# Designing a nanobody against a CdiI immunity protein

Our target is a CdiI immunity protein domain-containing protein from Amycolatopsis.

Target sequence: MNEHASPEEQRVDALRDLVQCRRPVRDAVAVLAGYKWDSDVELVNLTRADATRVLRGYLSGALTAEEAQRWAEALEVRDDVGREQGFEDELTEFVFEMATPEVAGTLTSQRAEQWLNAFGRNTAEDCRS

Starting nanobody, numbered sequentially along the chain: QVQLVESGGGLVQAGGSLRLSCAASGFGSGSRVIHWYRQAPGKEREWVAAIFQGTGTTHYADSVKGRFTISRDNAKNTVYLQMNSLKPEDTAVYYCNVEDLRGGRPRESYWGQGTQVTVSA

Predicted complex (target, then binder):
Amino acid sequence: MNEHASPEEQRVDALRDLVQCRRPVRDAVAVLAGYKWDSDVELVNLTRADATRVLRGYLSGALTAEEAQRWAEALEVRDDVGREQGFEDELTEFVFEMATPEVAGTLTSQRAEQWLNAFGRNTAEDCRS
Amino acid sequence: QVQLVESGGGLVQAGGSLRLSCAASGFGSGSRVIHWYRQAPGKEREWVAAIFQGTGTTHYADSVKGRFTISRDNAKNTVYLQMNSLKPEDTAVYYCNVEDLRGGRPRESYWGQGTQVTVSA
């Protein structure tokens, strides 16, 4: 524990540990269990860079599909984690898919590559629908 | 209040087609997934298909892939399930379910009253 950080700074740092995969998911979740999951404001945002990091970790073998699922489950329940502006739907869908294999299937290399491509292209808002 | 109204069920012969509708009202902003479930008499409710409201991405249970298509009409706030090549085992009450994708546990979900589909041999 960082003795110099305020409680809010400690919560934000713990959230960043989870979102940015600074620590193993199990350890980050254990620290966050000491804080409320809800908030009137979003304290940190999940970004496309964070999602890309998890996807590349999966493709490289640094994360298993199960670890990626646990990461997404931990994020999905939290009101204090927002989404990168302009990519809210995509990041929310990404988190839902990763957390809900009974609907979307277990993460595969093919699906991970599709997400990486979508996040790399998403500077333009005109996707075919 | 959130309301879901299913329609389009009926009696059809095997090999036939039906289109179910789920009209939604009362939803606020935010990301949602819309599901179809079905329940045959004496059986547990079974997930059938899902569509993401925002992106339009779809998912299907293996038992209906290639025969059923879920789609949306955002202007009418309506989701459809096109059911082709129907089989007697598709006989069930079909339910629309909407799930809000952000918030605490448990997720908030909303159910329609269901519409009966009967497929005769």

Every structure and binding effect here is computed, not measured.

## Trial 1

We begin by changing the binder's Phe52 to Ile in CDR2 and Arg102 to Lys in CDR3. Predicted binding is essentially unchanged. Isoleucine rests against target Glu93 and Phe96, as phenylalanine does, while lysine drops arginine's salt bridge to target Glu42. The starting sequence remains our working design.

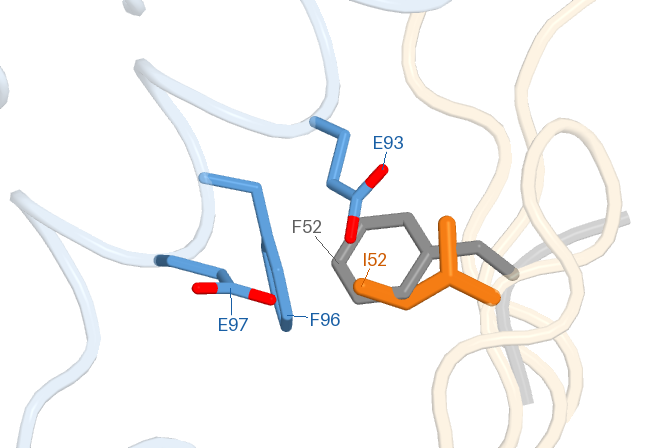
Phe52 to Ile, old side chain gray and new orange, with target Glu93, Phe96 and Glu97 in blue. Here and below, any dashes link polar atoms that lie close in one sampled model; the text follows the consensus of the predictions, so the two can differ.

## Trial 2

Now take Val33 to Arg in CDR1 and Gly54 to Leu in CDR2. This variant is predicted to bind far more weakly, and it cannot be placed reliably on the target. Val33 ordinarily leans on target Phe96, so a long, charged side chain may fit badly there, though either replacement could be responsible.

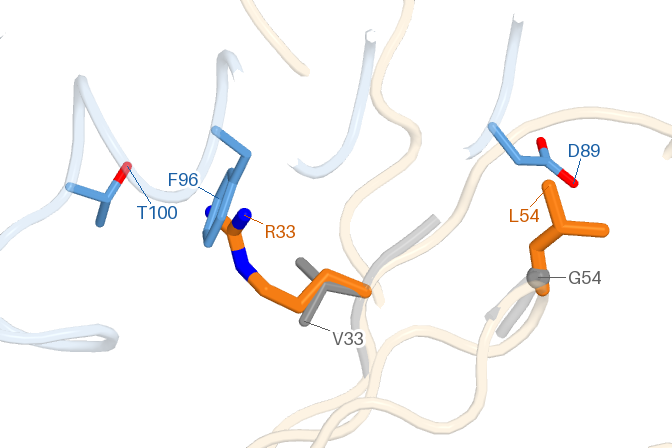
Val33 to Arg and Gly54 to Leu, overlaid on the earlier pose, with target Asp89, Phe96 and Thr100.

## Trial 3

Ser31 to Pro in CDR1, paired with Arg102 to Lys, is predicted to be neutral. Proline still touches target Thr92 but lacks serine's hydrogen bond to target Asp89. Notice that the bridge to target Glu42 disappears again, suggesting it is dispensable. We keep neither replacement.

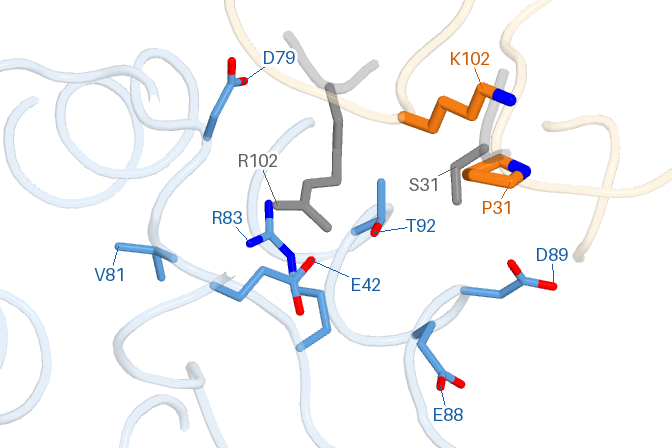
Ser31 to Pro and Arg102 to Lys, with target Glu42, Asp89 and Thr92.

## Trial 4

With Phe52 to Tyr and Gly104 to Arg, predicted binding is improved. Tyrosine keeps the ring against target Glu93 and Phe96, and its hydroxyl adds a hydrogen bond to target Glu97. In CDR3, where glycine only grazes the surface, arginine forms a salt bridge with target Asp79 and a hydrogen bond to the backbone of target Ser39.

CDR2 also adjusts: target Glu93 trades its bond to binder Thr57 for bonds to the Gly54 and Thr55 backbone. Both replacements suit an acidic surface, and we cannot divide the credit here. This becomes the working design.

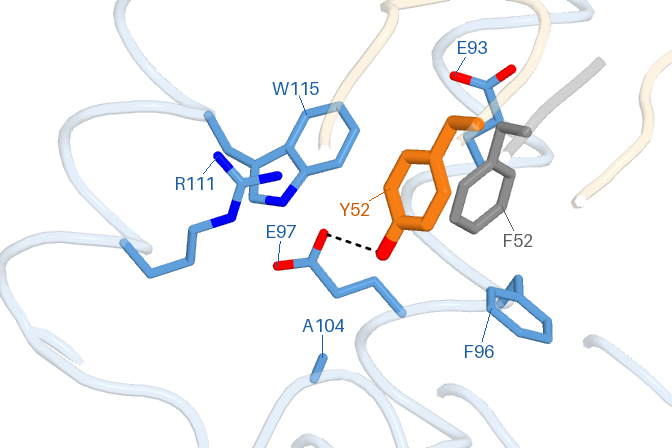
Phe52 to Tyr, with target Glu93, Phe96, Glu97 and Trp115.

## Trial 5

Next come Thr57 to Glu and Glu99 to Arg, a pair computed to be strongly unfavorable. No dependable complex emerges. In the working design, Thr57 hydrogen-bonds to target Arg111 and Glu99 just brushes target Phe96. Both replacements alter charge, but these contacts do not tell us which does the damage.

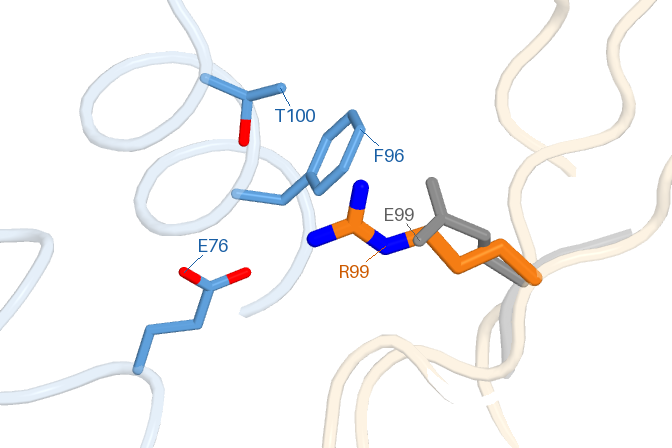
Glu99 to Arg, with target Glu76, Phe96 and Thr100.

## Trial 6

Changing the binder's Ser31 to Ala and Gly103 to Val leaves predicted binding about the same. Alanine has no hydroxyl, yet it bonds to target Asp89 through its backbone and stays against target Thr92, which may compensate. Binder position 103 makes no lasting contact either way. The working design stands.

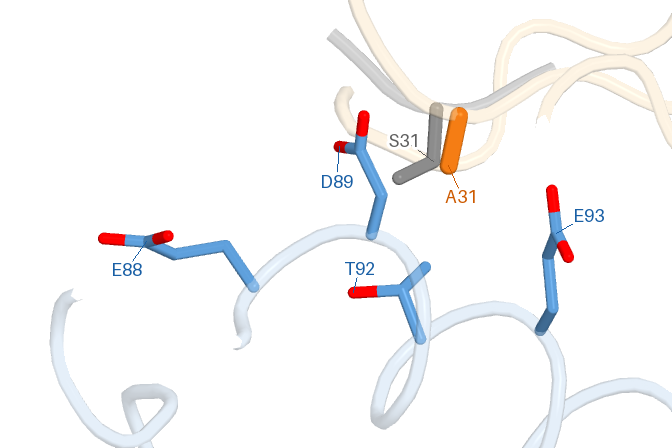
Ser31 to Ala, with target Asp89, Thr92 and Glu93.

## Trial 7

Suppose we change Ser31 to Val and Tyr52 to Lys. Predicted binding is sharply reduced, and the binder's placement becomes uncertain. Lysine might seem a good partner for target Glu93 and Glu97, but it offers no ring to lay against target Phe96. That loss may matter, as may branching at binder position 31.

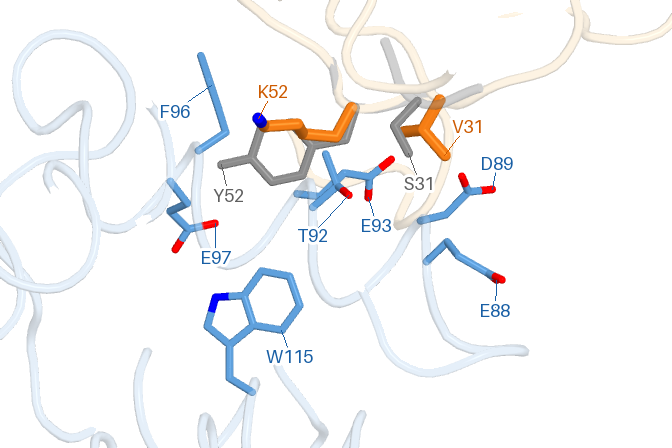
Tyr52 to Lys and Ser31 to Val, overlaid on the earlier pose, with target Asp89, Phe96 and Glu97.

## Trial 8

Ser31 to Asn with Arg105 to Ser is predicted to be highly deleterious. Asparagine bonds to target Glu93 instead of Asp89, and the short Ser105 scarcely reaches target Trp37 and Val77, where arginine rests. Binder Tyr52 also loses its hold on target Glu97, so some of the harm may be indirect.

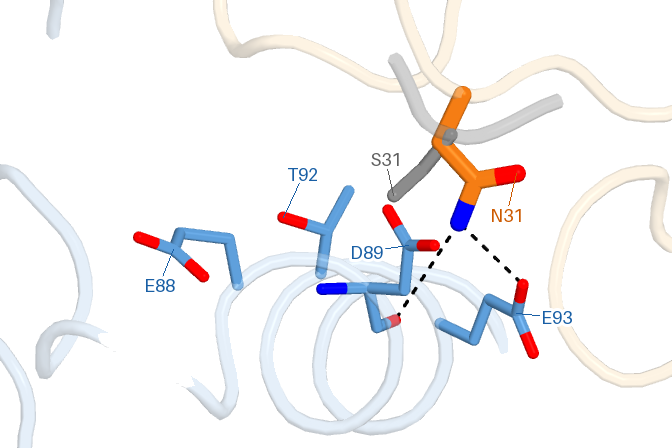
Ser31 to Asn, with target Asp89, Thr92 and Glu93.

## Trial 9

After Arg104 to Lys and Arg107 to Leu, the nanobody is predicted to bind more weakly. Lysine preserves the salt bridge to target Asp79 but not the bond to target Ser39. Leucine gives up all of Arg107's target contacts: a salt bridge to Glu76, a hydrogen bond to Thr100 and packing against Phe96. These uncompensated losses probably explain the decline.

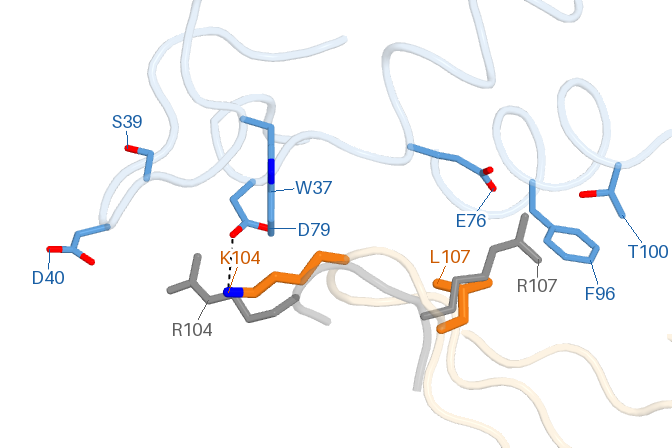
Arg104 to Lys and Arg107 to Leu, with target Ser39, Glu76, Asp79 and Phe96.

## Trial 10

Here we try Tyr52 to Asn and Leu101 to Tyr. Predicted binding is greatly reduced, with no trustworthy arrangement of the partners. Both original side chains lie against target Phe96, so shrinking one while enlarging the other plausibly spoils the fit around that ring.

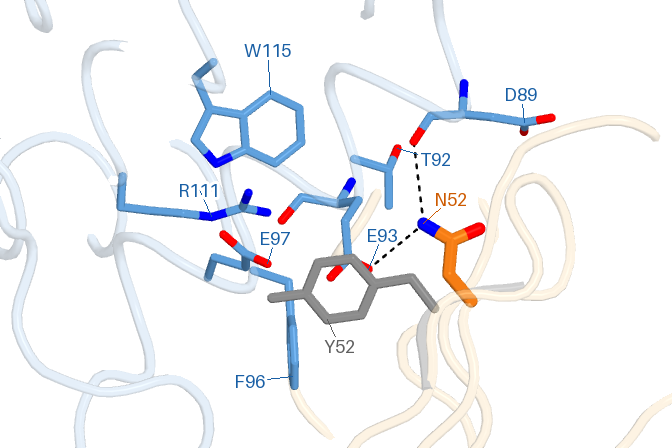
Tyr52 to Asn, with target Glu93, Phe96 and Glu97.

## Trial 11

Val33 to Leu with Arg102 to Ser is computed to be very unfavorable, and the new contacts cannot be assigned. Beforehand, Val33 touches target Phe96, while Arg102 reaches target Glu42 and Thr92. Since the Glu42 bridge looks expendable in earlier trials, we might suspect crowding by leucine, although nothing isolates it.

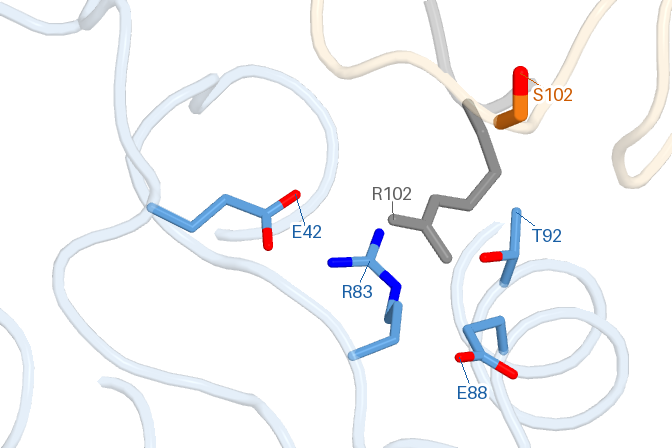
Arg102 to Ser, overlaid on the earlier pose, with target Glu42 and Thr92.

## Trial 12

Now consider Ser31 to Tyr and Glu99 to Ala. The result is predicted to bind much more weakly. Neither new residue holds a target contact, so serine's links to target Asp89 and Thr92 vanish. The binder shifts, breaking the bonds from Tyr52 to target Glu97 and from Gly54 to target Glu93. Perhaps tyrosine is too bulky for position 31.

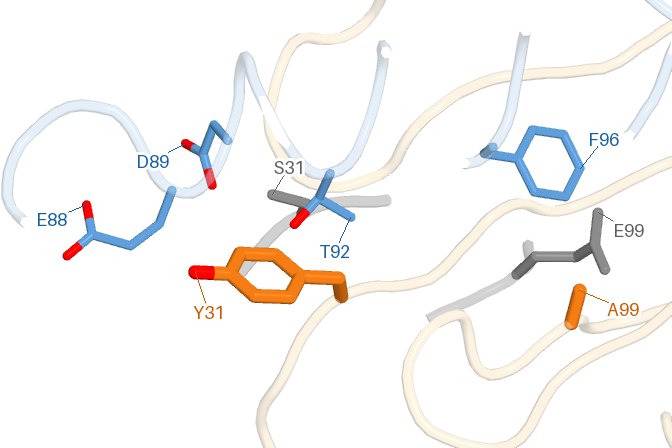
Ser31 to Tyr and Glu99 to Ala, with target Asp89, Thr92 and Phe96.

## Trial 13

Together, Val33 to Phe and Tyr52 to Phe are predicted to be deleterious. The binder moves, with Phe33 covering target Glu93 as well as Phe96. Phe52 leaves target Phe96 and Glu97 for Asp89 and Thr92, and the CDR2 backbone bonds to target Glu93 break. New contacts elsewhere apparently do not repay those losses.

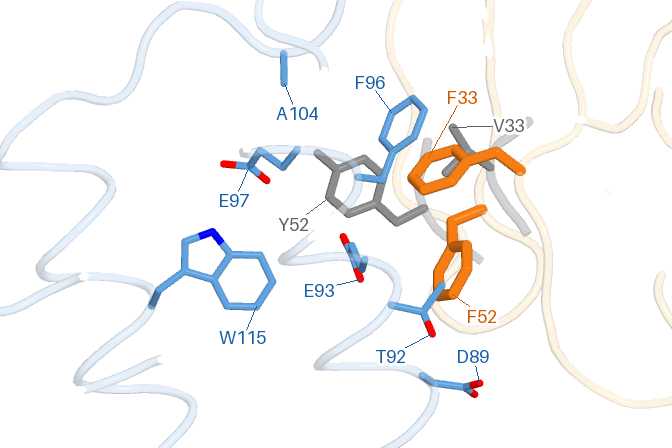
Tyr52 to Phe and Val33 to Phe, with target Glu93, Phe96 and Glu97.

## Trial 14

When we change Ser31 to Arg and Arg102 to Pro, predicted binding falls steeply, leaving no convincing complex to inspect. Arginine may overfill serine's place beside target Asp89 and Thr92. Proline cannot bridge to target Glu42 and could distort CDR3.

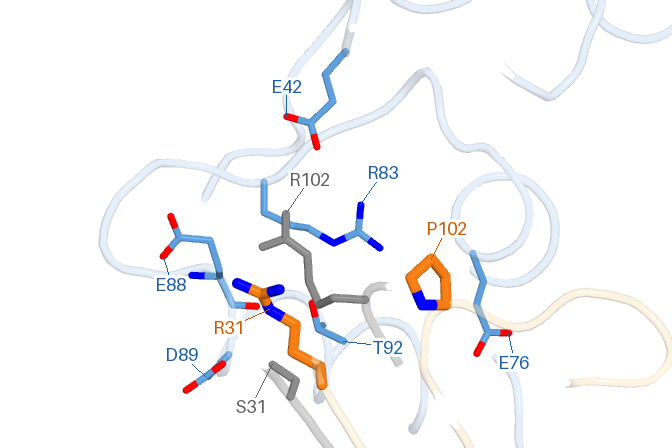
Ser31 to Arg and Arg102 to Pro, with target Glu42, Asp89 and Thr92.

## Trial 15

Ser31 to Thr plus Tyr52 to Phe is computed to be unfavorable. Threonine retains the bond to target Asp89 and adds packing. Phenylalanine stays on target Glu93 and Phe96 but loses Glu97. This points toward the tyrosine hydroxyl being valuable, although binder Arg107 also slips off target Phe96 and threonine could contribute.

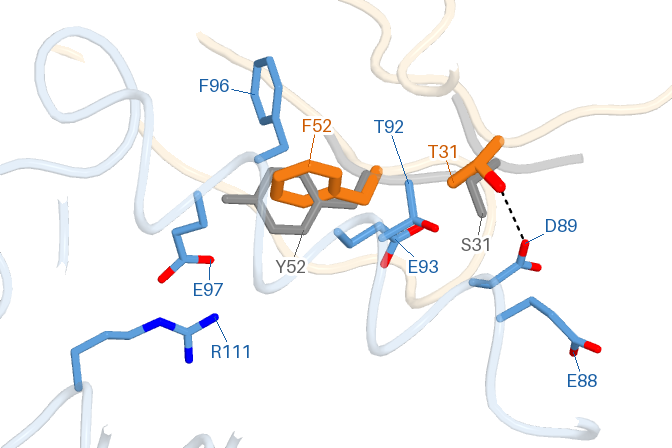
Tyr52 to Phe and Ser31 to Thr, with target Asp89, Phe96 and Glu97.

## Trial 16

Now take Thr57 to Ile and Arg107 to Val. This variant is predicted to bind more tightly. Position 57 exchanges its hydrogen bond to target Arg111 for packing against target Gln114, Trp115 and Ala118, a helical patch that plausibly welcomes a nonpolar side chain. Val107 keeps contact with target Phe96 while surrendering arginine's polar links to target Glu76 and Thr100.

The binder also resettles: its Ser31 now bonds to target Glu93 rather than Asp89, and its framework Trp47 leaves target Val103. The isoleucine packing is an attractive explanation, but the replacements arrive together. Both enter the working design.

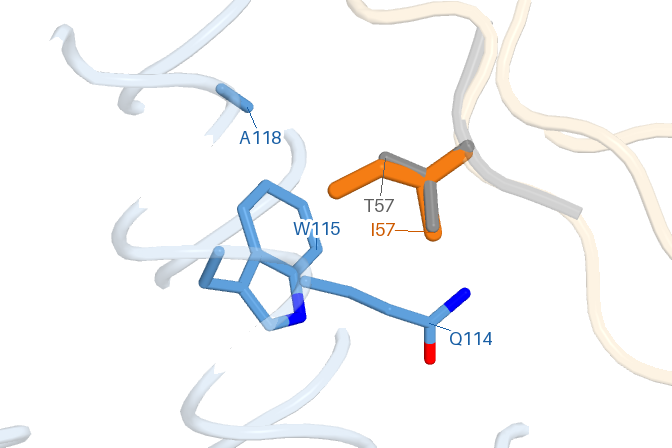
Thr57 to Ile, with the old binder overlaid on the new pose, beside target Gln114, Trp115 and Ala118.

## Trial 17

With Thr58 to Tyr and His59 to Trp, predicted binding is reduced. Tryptophan lies against target Ala104 and Arg111 but forfeits histidine's hydrogen bonds to target Glu97 and Gln114. The backbone bond from position 58 moves from target Gln114 to Arg111, and binder Tyr52 lifts off target Phe96. The larger rings seem to disturb the seating of CDR2, and we keep neither.

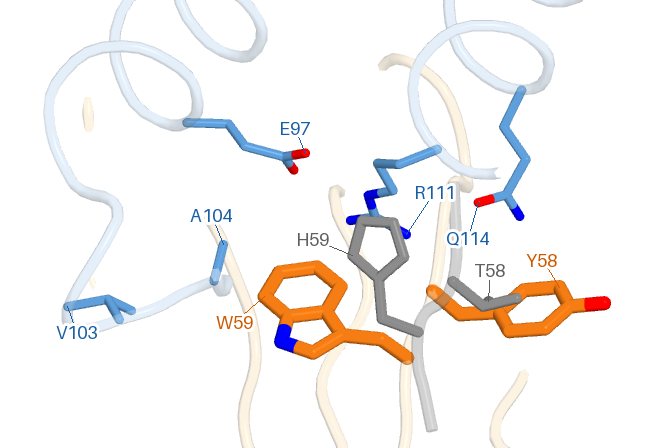
His59 to Trp and Thr58 to Tyr, with target Glu97, Ala104, Arg111 and Gln114.

## Trial 18

Tyr52 to Asp with Ile57 to Ala is predicted to be severely deleterious, and no reliable pose results. Aspartate would bring negative charge toward target Glu93 and Glu97, while alanine would cover less of the patch around target Trp115. Repulsion and lost packing may both contribute.

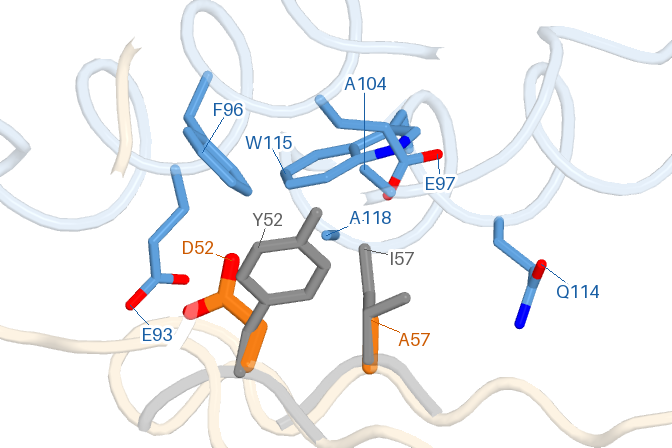
Tyr52 to Asp and Ile57 to Ala, overlaid on the earlier pose, with target Glu93, Glu97 and Trp115.

## What this target wants

The best design comes from trial 16 and carries Phe52 to Tyr, Thr57 to Ile, Gly104 to Arg and Arg107 to Val. It is predicted to bind far more tightly than the start, with a confidently modelled interface.

Final sequence: QVQLVESGGGLVQAGGSLRLSCAASGFGSGSRVIHWYRQAPGKEREWVAAIYQGTGITHYADSVKGRFTISRDNAKNTVYLQMNSLKPEDTAVYYCNVEDLRGRRPVESYWGQGTQVTVSA

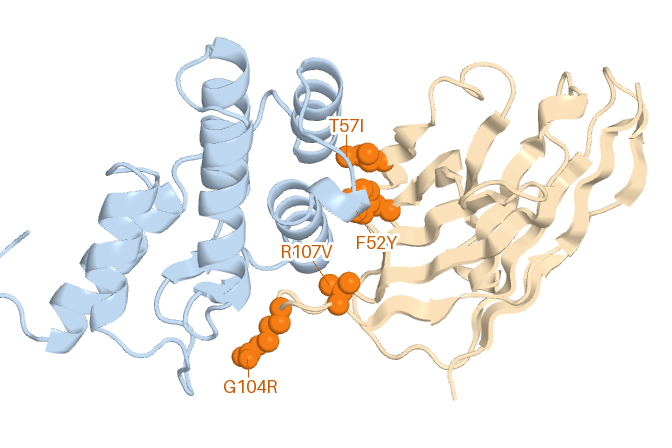
The final complex, target pale blue and binder pale orange, with side chains that differ from the start as orange spheres.

The predictions favor a binder that surrounds target Phe96 with close packing and offers hydrogen bonds to the neighboring Glu93 and Glu97. Binder Val33, Glu99, Leu101 and Val107 gather around that ring, while Ser31, Thr55 and the Gly54 backbone bond to target Glu93. Binder Tyr52 does both jobs, with its ring on target Phe96 and its hydroxyl at target Glu97.

Farther out, the favored binder has a nonpolar Ile57 against target Trp115, a compact His59 bonding to target Glu97 and Gln114, and positive Arg104 and Arg105 paired with target Asp79 and Glu76, respectively.

Because every trial pairs two replacements, the warnings are inferences. Still, the predictions argue against charged or small polar residues at binder position 52, anything larger than valine at 33, and large rings at 58 and 59. At 31, they favor keeping serine: alanine and proline appear tolerated, while every other replacement tried there belongs to a variant predicted to bind more weakly.